The target is a NADAR domain-containing protein from Bacteroidota: MTTYYDINWLTERFESGDTFKYIFFWGHTNKYNEEVGKFCFSQWFESPFTVDNIVYKTAEHWMMAHKALLFGDKNIFDKIISCDKPGEAKELGRQVLGYDDLTWNEKKFEIVKLGNIHKFNQYPEFSDYLLKTENRILVEASPVDTIWGIGLSQDSKDIDNIYAWRGQNLLGFALMETRDFLKEFGHFKPLDNSIQPPWSKFPNVDSSDMFWRMGKGEDYLIEFSKYYQNLTDREKTIYKLINPQPYEWTDFYD

The starting design is a 64-residue minibinder: GLSPEEEDELHAMLLSEFARQYPPPAFFRLLQKVFARRKQGRLTTEELVQLVREAAEEYFRRRQ

Predicted complex (target, then binder):
């Protein structure tokens, strides 16, 4: 059973009489010189991870790079992957051409969740820390971020009052869904002997090109479909995690 | 009736005709259903025609 966490879910559980334990986090700095701590939950924590041979220096780089891919801005994508700091990646993400607020708001949660799945999958010590939070509500206590955090710092007198929260806590909830995924699915590696998805096999051919309608493109779609159908459900999940569909290949896996 | 080889050629033609009219995600979704059905036994031509019609209807429904 998959739980989708948001403010409405939390509020309904509270109003039904549930009580919660919270973990408040904010900041990417290892303030107490600990081997592992809440700083690993930050999108800005330096935790390079690799997906499909691309290195993402932080979860913020992942989010901004996939924002660029969502809107087809290859130039900004390349700049984001090349930049060193998450603040620079964030600024480049503000420059993405073709940006549509409705589309981004619809997709951003799953984009951040996927990035965190890869991040925590590739760092067992951080994955173990996340899993040890069990069923606690993870809360980004950012004094200013009302989308990914709650718009309240941890020292606020109202920090435990969910009706006083000024934000959606999307990062906290994405981390909780990441926790649930890793707990149920376990750790994973790229599949042995996999073949490339169509957009990787022929990277210079747009999904709308006649190439796909007959000949080599048609043949490859058939070959790929046969390969993919022969995967188990677990293997299909791993394949999609490593090879997410590009923006222009709308509903490919659906 | 058709020989198994003749029926296979007809099936390939039907799939190729769909691929020429519809974009790759729609074709891939159709192929997933075709290959899944083939695991349960030989796919009849009537069954394939129905899958093709359903895939076309789904394509237009998604564009709404």
């Amino acid at each position: 059973m998959t739980t989708y966490y948001d403010i409405n879910w939390l509020t309904e559980r509270f109003e039904s009489g549930d009580t919660f334990k919270y973990i408040f986090f904010w900041g990417h700095t290892n303030k107490y010189n600990e081997e592992v701590g809440k700083f690993c939950f930050s999108q800005w924590f330096e935790s390079p991870f690799t997906v499909d041979n691309i290195v993402y220096k932080t979860a913020e780089h992942w989010m901004m790079a996939h924002k660029a891919l969502l809107f087809g801005d290859k130039n900004i994508f390349d700049k984001i992957i090349s930049c060193d700091k998450p603040g620079e990646a964030k600024e480049l993400g503000r420059q993405v051409l073709g940006y549509d607020d409705l589309t981004w708001n619809e997709k951003k949660f799953e984009i951040v969740k996927l990035g965190n799945i890869h991040k925590f999958n590739q760092y067992p010590e951080f994955s173990d820390y996340l899993l040890k939070t069990e069923n606690r509500i993870l809360v980004e206590a950012s004094p200013v971020d009302t989308i990914w955090g709650i718009g309240l710092s941890q020292d606020s007198k109202d920090i435990d009052n969910i009706y006083a929260w000024r934000g959606q806590n999307l990062l906290g909830f994405a981390l909780m869904e990441t926790r649930d995924f890793l707990k149920e699915f376990g750790h994973f590696k790229p599949l042995d002997n996999s073949i490339q998805p169509p957009w990787s096999k022929f990277p210079n051919v747009d999904s709308s090109d006649m190439f796909w309608r007959m000949g080599k493109g048609e043949d490859y779609l058939i070959e790929f479909s046969k390969y993919y159908q022969n995967l188990t459900d677990r293997e299909k999940t791993i394949y999609k995690l490593i090879n997410p569909q590009p923006y222009e290949w709308t509903d490919f896996y659906d | 009736g058709l020989s198994p080889e003749e029926e296979d050629e007809l099936h390939a033609m039907l799939l190729s005709e769909f691929a020429r009219q519809y974009p790759p995600p729609a074709f891939f979704r159709l192929l997933q259903k075709v290959f899944a059905r083939r695991k349960q036994g030989r796919l009849t031509t009537e069954e394939l025609v129905q899958l093709v019609r359903e895939a076309a209807e789904e394509y237009f429904r998604r564009r709404q």

The site lies near the target's C terminus, where a helical surface carrying E218, L221, I222, F224, S225, Y228 and Q229 adjoins loop residues from W249 to D254. Binder helix 2 runs along this surface, helix 1 meets R213 and E218, and helix 3 reaches the acidic D251 and D254. Throughout, residues numbered above 200 belong to the target and all others to the binder. Every structure and outcome here is a computational prediction, untested by experiment.

## Mutant 1: F28->L

F28->L is predicted to bind far worse than the starting design. F28, on helix 2, rests against target F224, S225, Y228 and F252, whereas the leucine mutant cannot be placed reliably on the target. Leucine is also hydrophobic, so this aromatic patch probably needs the size and flat face of a ring.

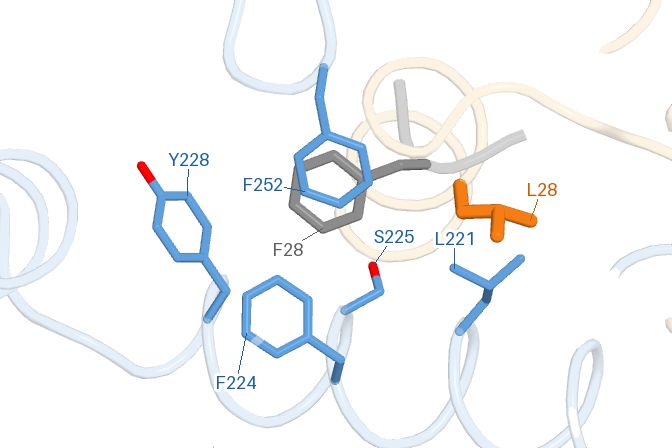
F28->L laid onto the earlier design's pose, with the old side chain gray, the new one orange, and target L221, F224, S225, Y228 and F252 blue. Throughout, dashed lines are the polar contacts of just the one model drawn; the description keeps to bonds found in a majority of the models.

## Mutant 2: F60->A

The calculation favors F60->A, and this mutant becomes the current lead. Neither residue at this helix 3 position touches the target consistently. Elsewhere, binder K39 stops resting against Q229, but the contacts do not explain the gain.

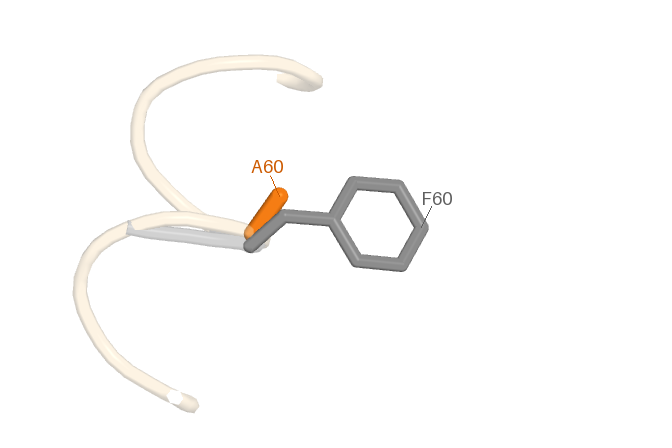
F60->A, with no target residue close enough to draw.

## Mutant 3: A19->Y

A19->Y is strongly disfavored relative to the current lead. The methyl group of A19, on helix 1, sits against target E218, and with tyrosine no dependable binding arrangement emerges. There is probably too little room for a ring.

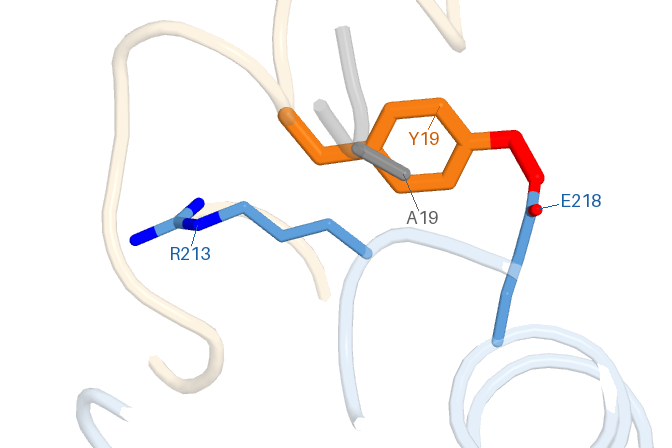
A19->Y beside target R213 and E218.

## Mutant 4: R29->Y

With R29->Y, predicted binding is worse. R29, on helix 2, hydrogen-bonds to the backbone of target D251 and lies against D254, while tyrosine only grazes D254. A flexible, positively charged donor seems better suited to this acidic loop.

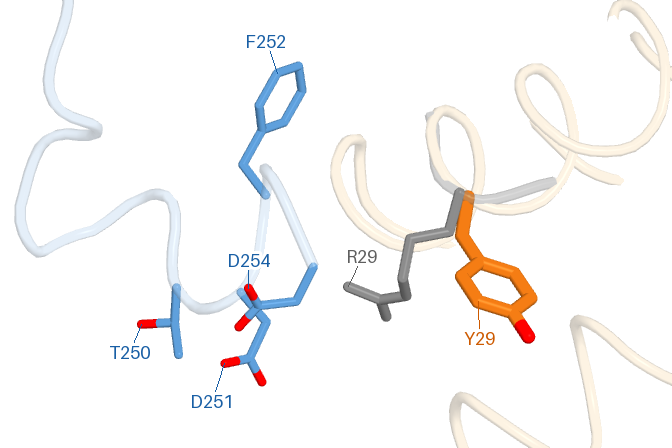
R29->Y with target T250, D251, F252 and D254.

## Mutant 5: S16->H

S16->H is predicted to bind better and joins F60->A in the current lead. Serine at this helix 1 position hydrogen-bonds to target E218. Histidine keeps such a bond and also settles against M214 and E218, so the gain plausibly comes from covering more surface without giving up the polar interaction.

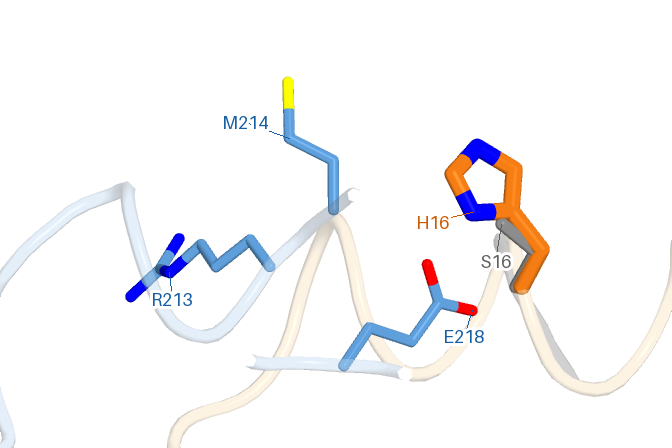
S16->H with target R213, M214 and E218.

## Mutant 6: S3->T

S3->T leaves the prediction essentially unchanged and is not kept. The position lies in the binder's N-terminal loop, where neither side chain has a lasting partner on the target.

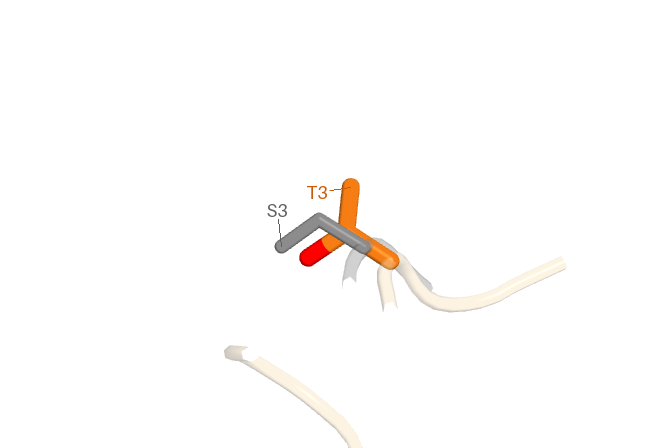
S3->T, with no target residue near enough to show.

## Mutant 7: L31->Q

The calculation disfavors L31->Q. Leucine on helix 2 touches target I222 and S225, and glutamine retains only S225. Binder E58 also comes close to the similarly charged D254, and Q32 loses contact with Y228. Giving up the hydrophobic pairing with I222 is a likely cost, perhaps compounded by charge repulsion.

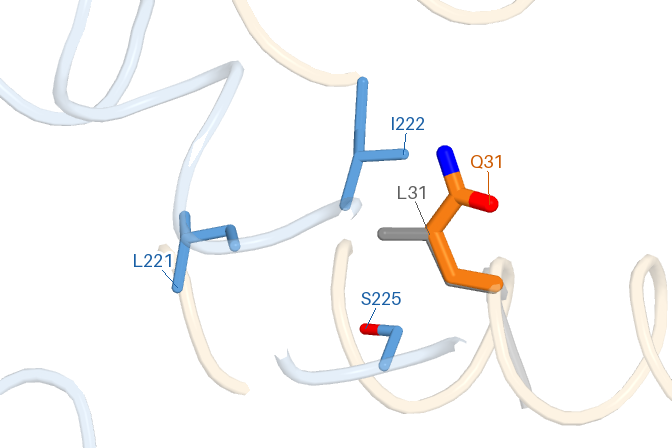
L31->Q with target L221, I222 and S225.

## Mutant 8: P25->L

Predicted binding is much worse with P25->L. In the current lead, P25 sits near the start of helix 2 against target F252, but the mutant's position on the target is uncertain. Proline often fits well against aromatic rings and suits the first turn of a helix, and leucine may fail in either role.

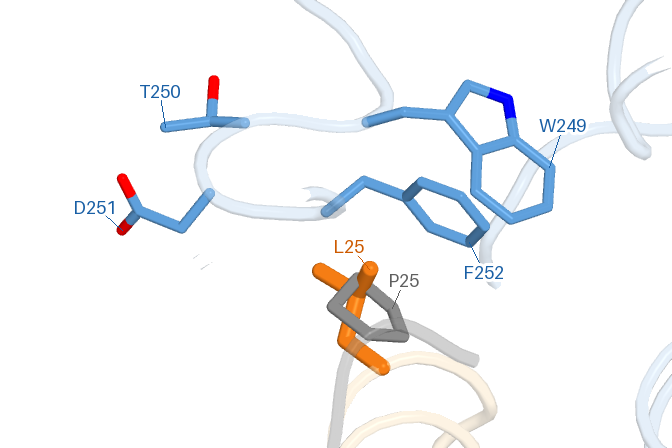
P25->L beside target W249, T250, D251 and F252.

## Mutant 9: R20->Q

R20->Q is neither favored nor disfavored, so the current lead keeps arginine. Both residues make a backbone hydrogen bond from helix 1 to target R213, which may be why the side chain matters little. The contact between binder Q32 and Y228 disappears without evident cost.

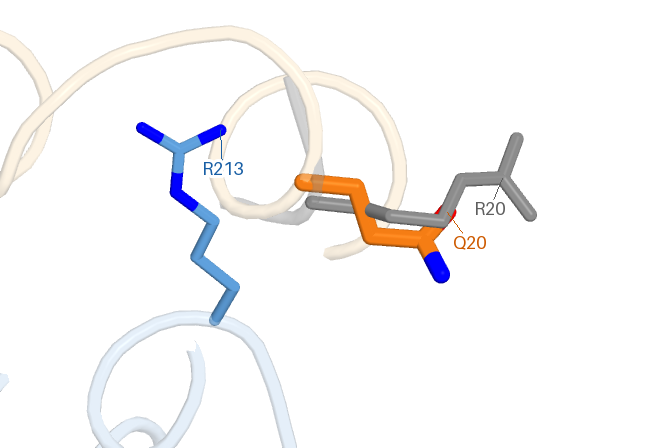
R20->Q next to target R213.

## Mutant 10: A36->T

A36->T is predicted to bind worse. In the current lead, this helix 2 alanine lies against target Q229. Threonine hydrogen-bonds to Q229 instead, while Q32 parts from Y228. A new hydrogen bond need not be a net gain: it competes with water, and a beta-branched residue may sit less comfortably in the helix.

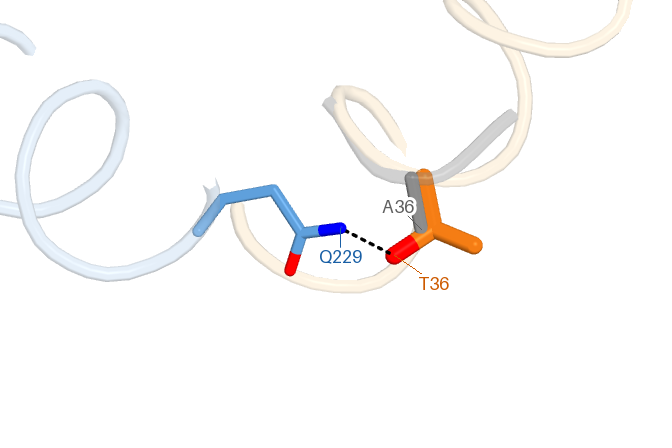
A36->T next to target Q229.

## Mutant 11: A19->W

The calculation heavily disfavors A19->W. Where alanine tucks against target E218, tryptophan leaves the binder without a trustworthy placement. Together with the tyrosine result, this suggests that helix 1 approaches too closely here to accept a bulky residue.

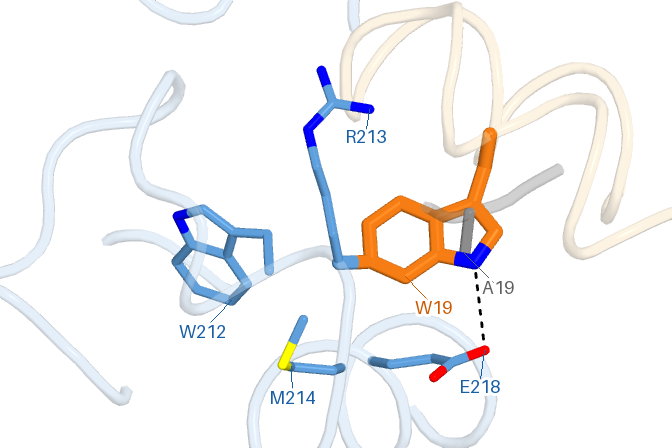
A19->W with target W212, R213, M214 and E218.

## Mutant 12: P23->E

P23->E is predicted to bind far worse. P23, in the loop before helix 2, only brushes target R213, and glutamate makes no persistent contact. Elsewhere, binder H16 loses M214 and Q32 loses Y228. Proline's rigidity may hold the two helices in position, which would make it more important than its light contact suggests.

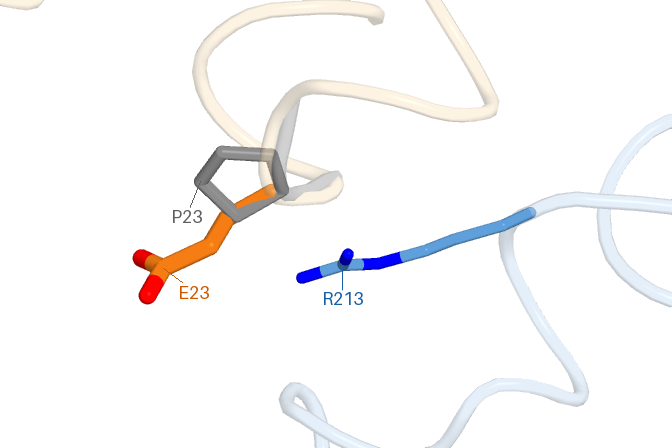
P23->E near target R213.

## Mutant 13: A19->G

A19->G is strongly disfavored by the calculation. Glycine gives up the contact with target E218 and merely skims R213. The losses spread, as H16 separates from M214, F27 from E218 and Q32 from Y228. Alanine appears to fit where rings are too large, while glycine leaves a gap and may loosen helix 1.

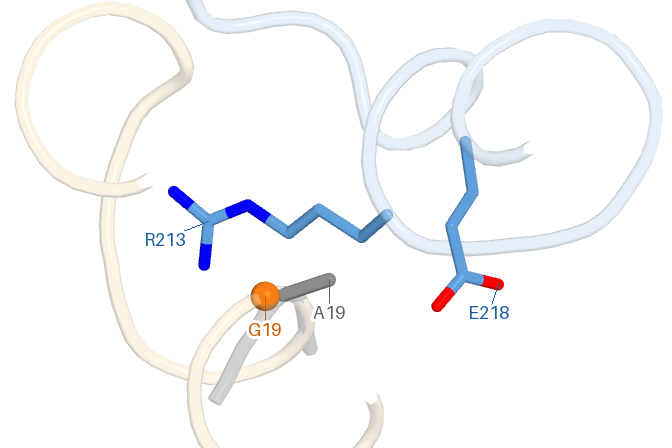
A19->G beside target R213 and E218.

## Mutant 14: F27->N

With F27->N, the design is predicted to bind much worse. The phenylalanine on helix 2 spans target E218, L221 and I222. Asparagine makes only glancing contact with W212 and L221, and Q32 again loses Y228. A short polar side chain presumably cannot cover this largely hydrophobic patch.

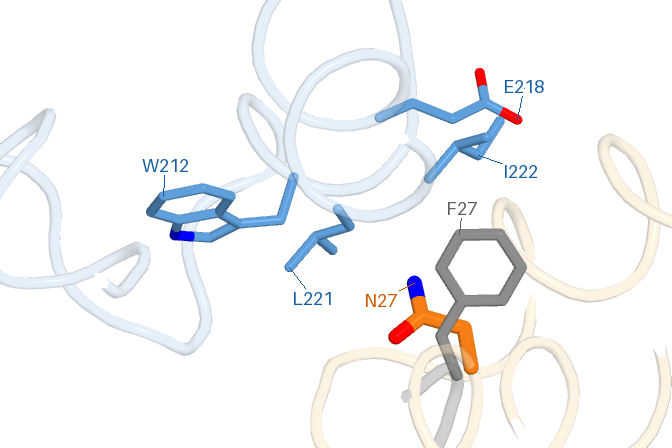
F27->N with target W212, E218, L221 and I222.

## Mutant 15: Q32->N

The calculation disfavors Q32->N. Glutamine on helix 2 hydrogen-bonds to the backbone of target S225 and lies along Y228 and Q229. Asparagine hydrogen-bonds to S225 and Q229 and stays against Q229, but no longer reaches Y228. The longer side chain may offer better geometry. Losing Y228 is unlikely to be the whole explanation, since R20->Q tolerates that loss.

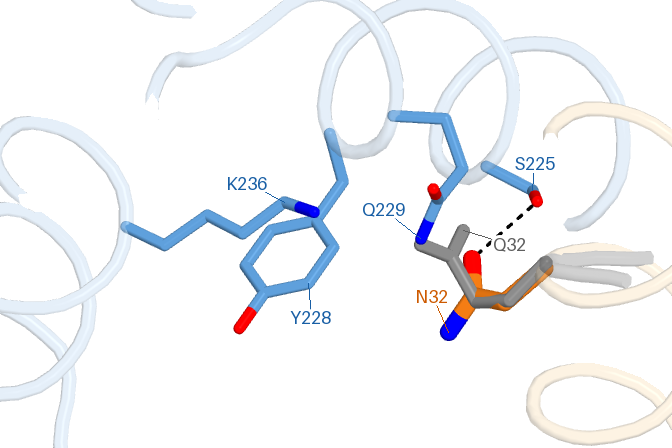
Q32->N with target S225, Y228, Q229 and K236.

## Mutant 16: L31->K

L31->K is predicted to bind far worse. Leucine's contacts with target I222 and S225 give way to a complex that cannot be modelled with confidence. The position seems to need a nonpolar residue: neutral glutamine is disfavored, and a charge, which is costlier to bury, more so.

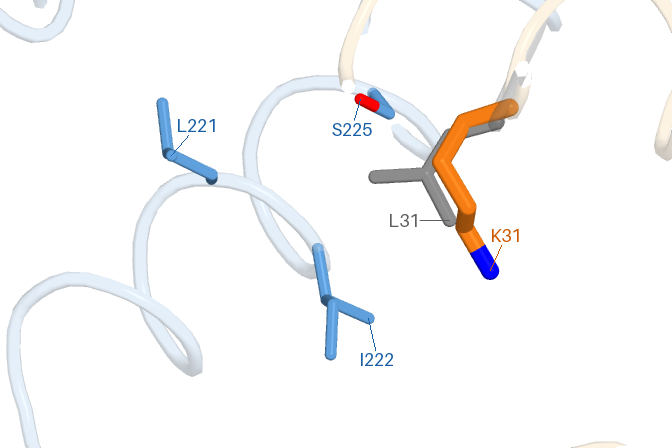
L31->K with target L221, I222 and S225.

## Mutant 17: E58->D

E58->D is favored by the calculation and is carried forward. Neither acid at this helix 3 position engages the target consistently, and the only contact change is that Q32 leaves Y228. The contacts leave this gain unexplained.

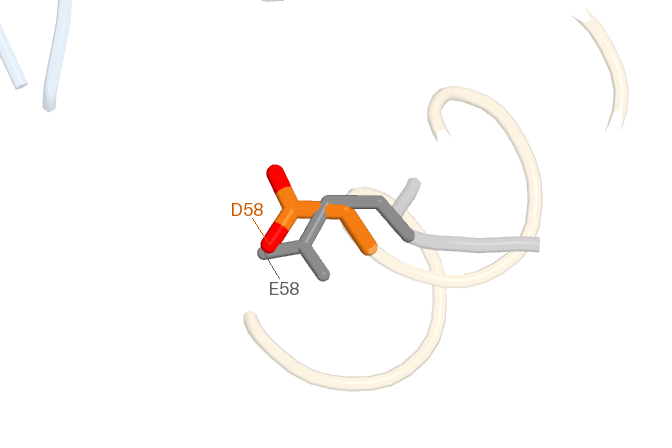
E58->D, with no target residue close enough to draw.

## The resulting design

The best design combines S16->H/E58->D/F60->A and is predicted to bind far better than the start, with a confidently modelled interface: GLSPEEEDELHAMLLHEFARQYPPPAFFRLLQKVFARRKQGRLTTEELVQLVREAAEDYARRRQ

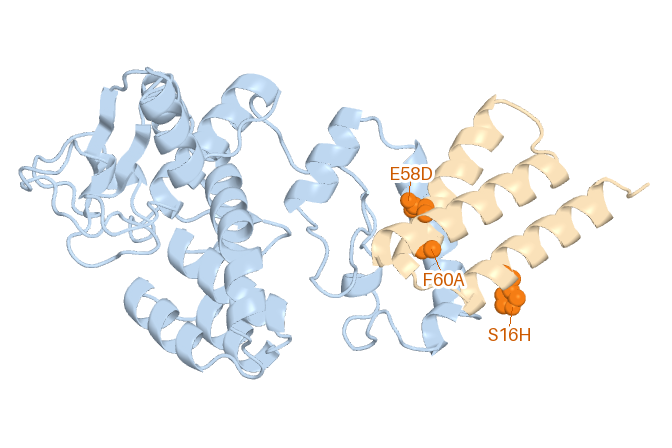
The whole final complex, with the target pale blue, the binder pale orange, and binder H16, D58 and A60 as orange spheres.

The predictions favor an interface built on helix 2, with aromatic F27 against target L221 and I222, aromatic F28 against F224, Y228 and F252, and nonpolar L31 beside I222. They prefer proline at binder positions 23 and 25, arginine at 29 facing the acidic loop, glutamine at 32 and alanine at 36. Binder P24, F35 and K39 also contact the target, and R62 forms salt bridges with D251 and D254, although no mutant tests these positions.

On helix 1, the calculation favors histidine at 16, reaching M214 and E218, and alanine at 19, close against E218. It also prefers D58 and A60 on helix 3, for reasons the contacts do not reveal. The predictions argue against bulky rings or glycine at 19, polar or charged replacements in the hydrophobic center, shrinking F28 to leucine, and exchanging a close fit for an extra hydrogen bond.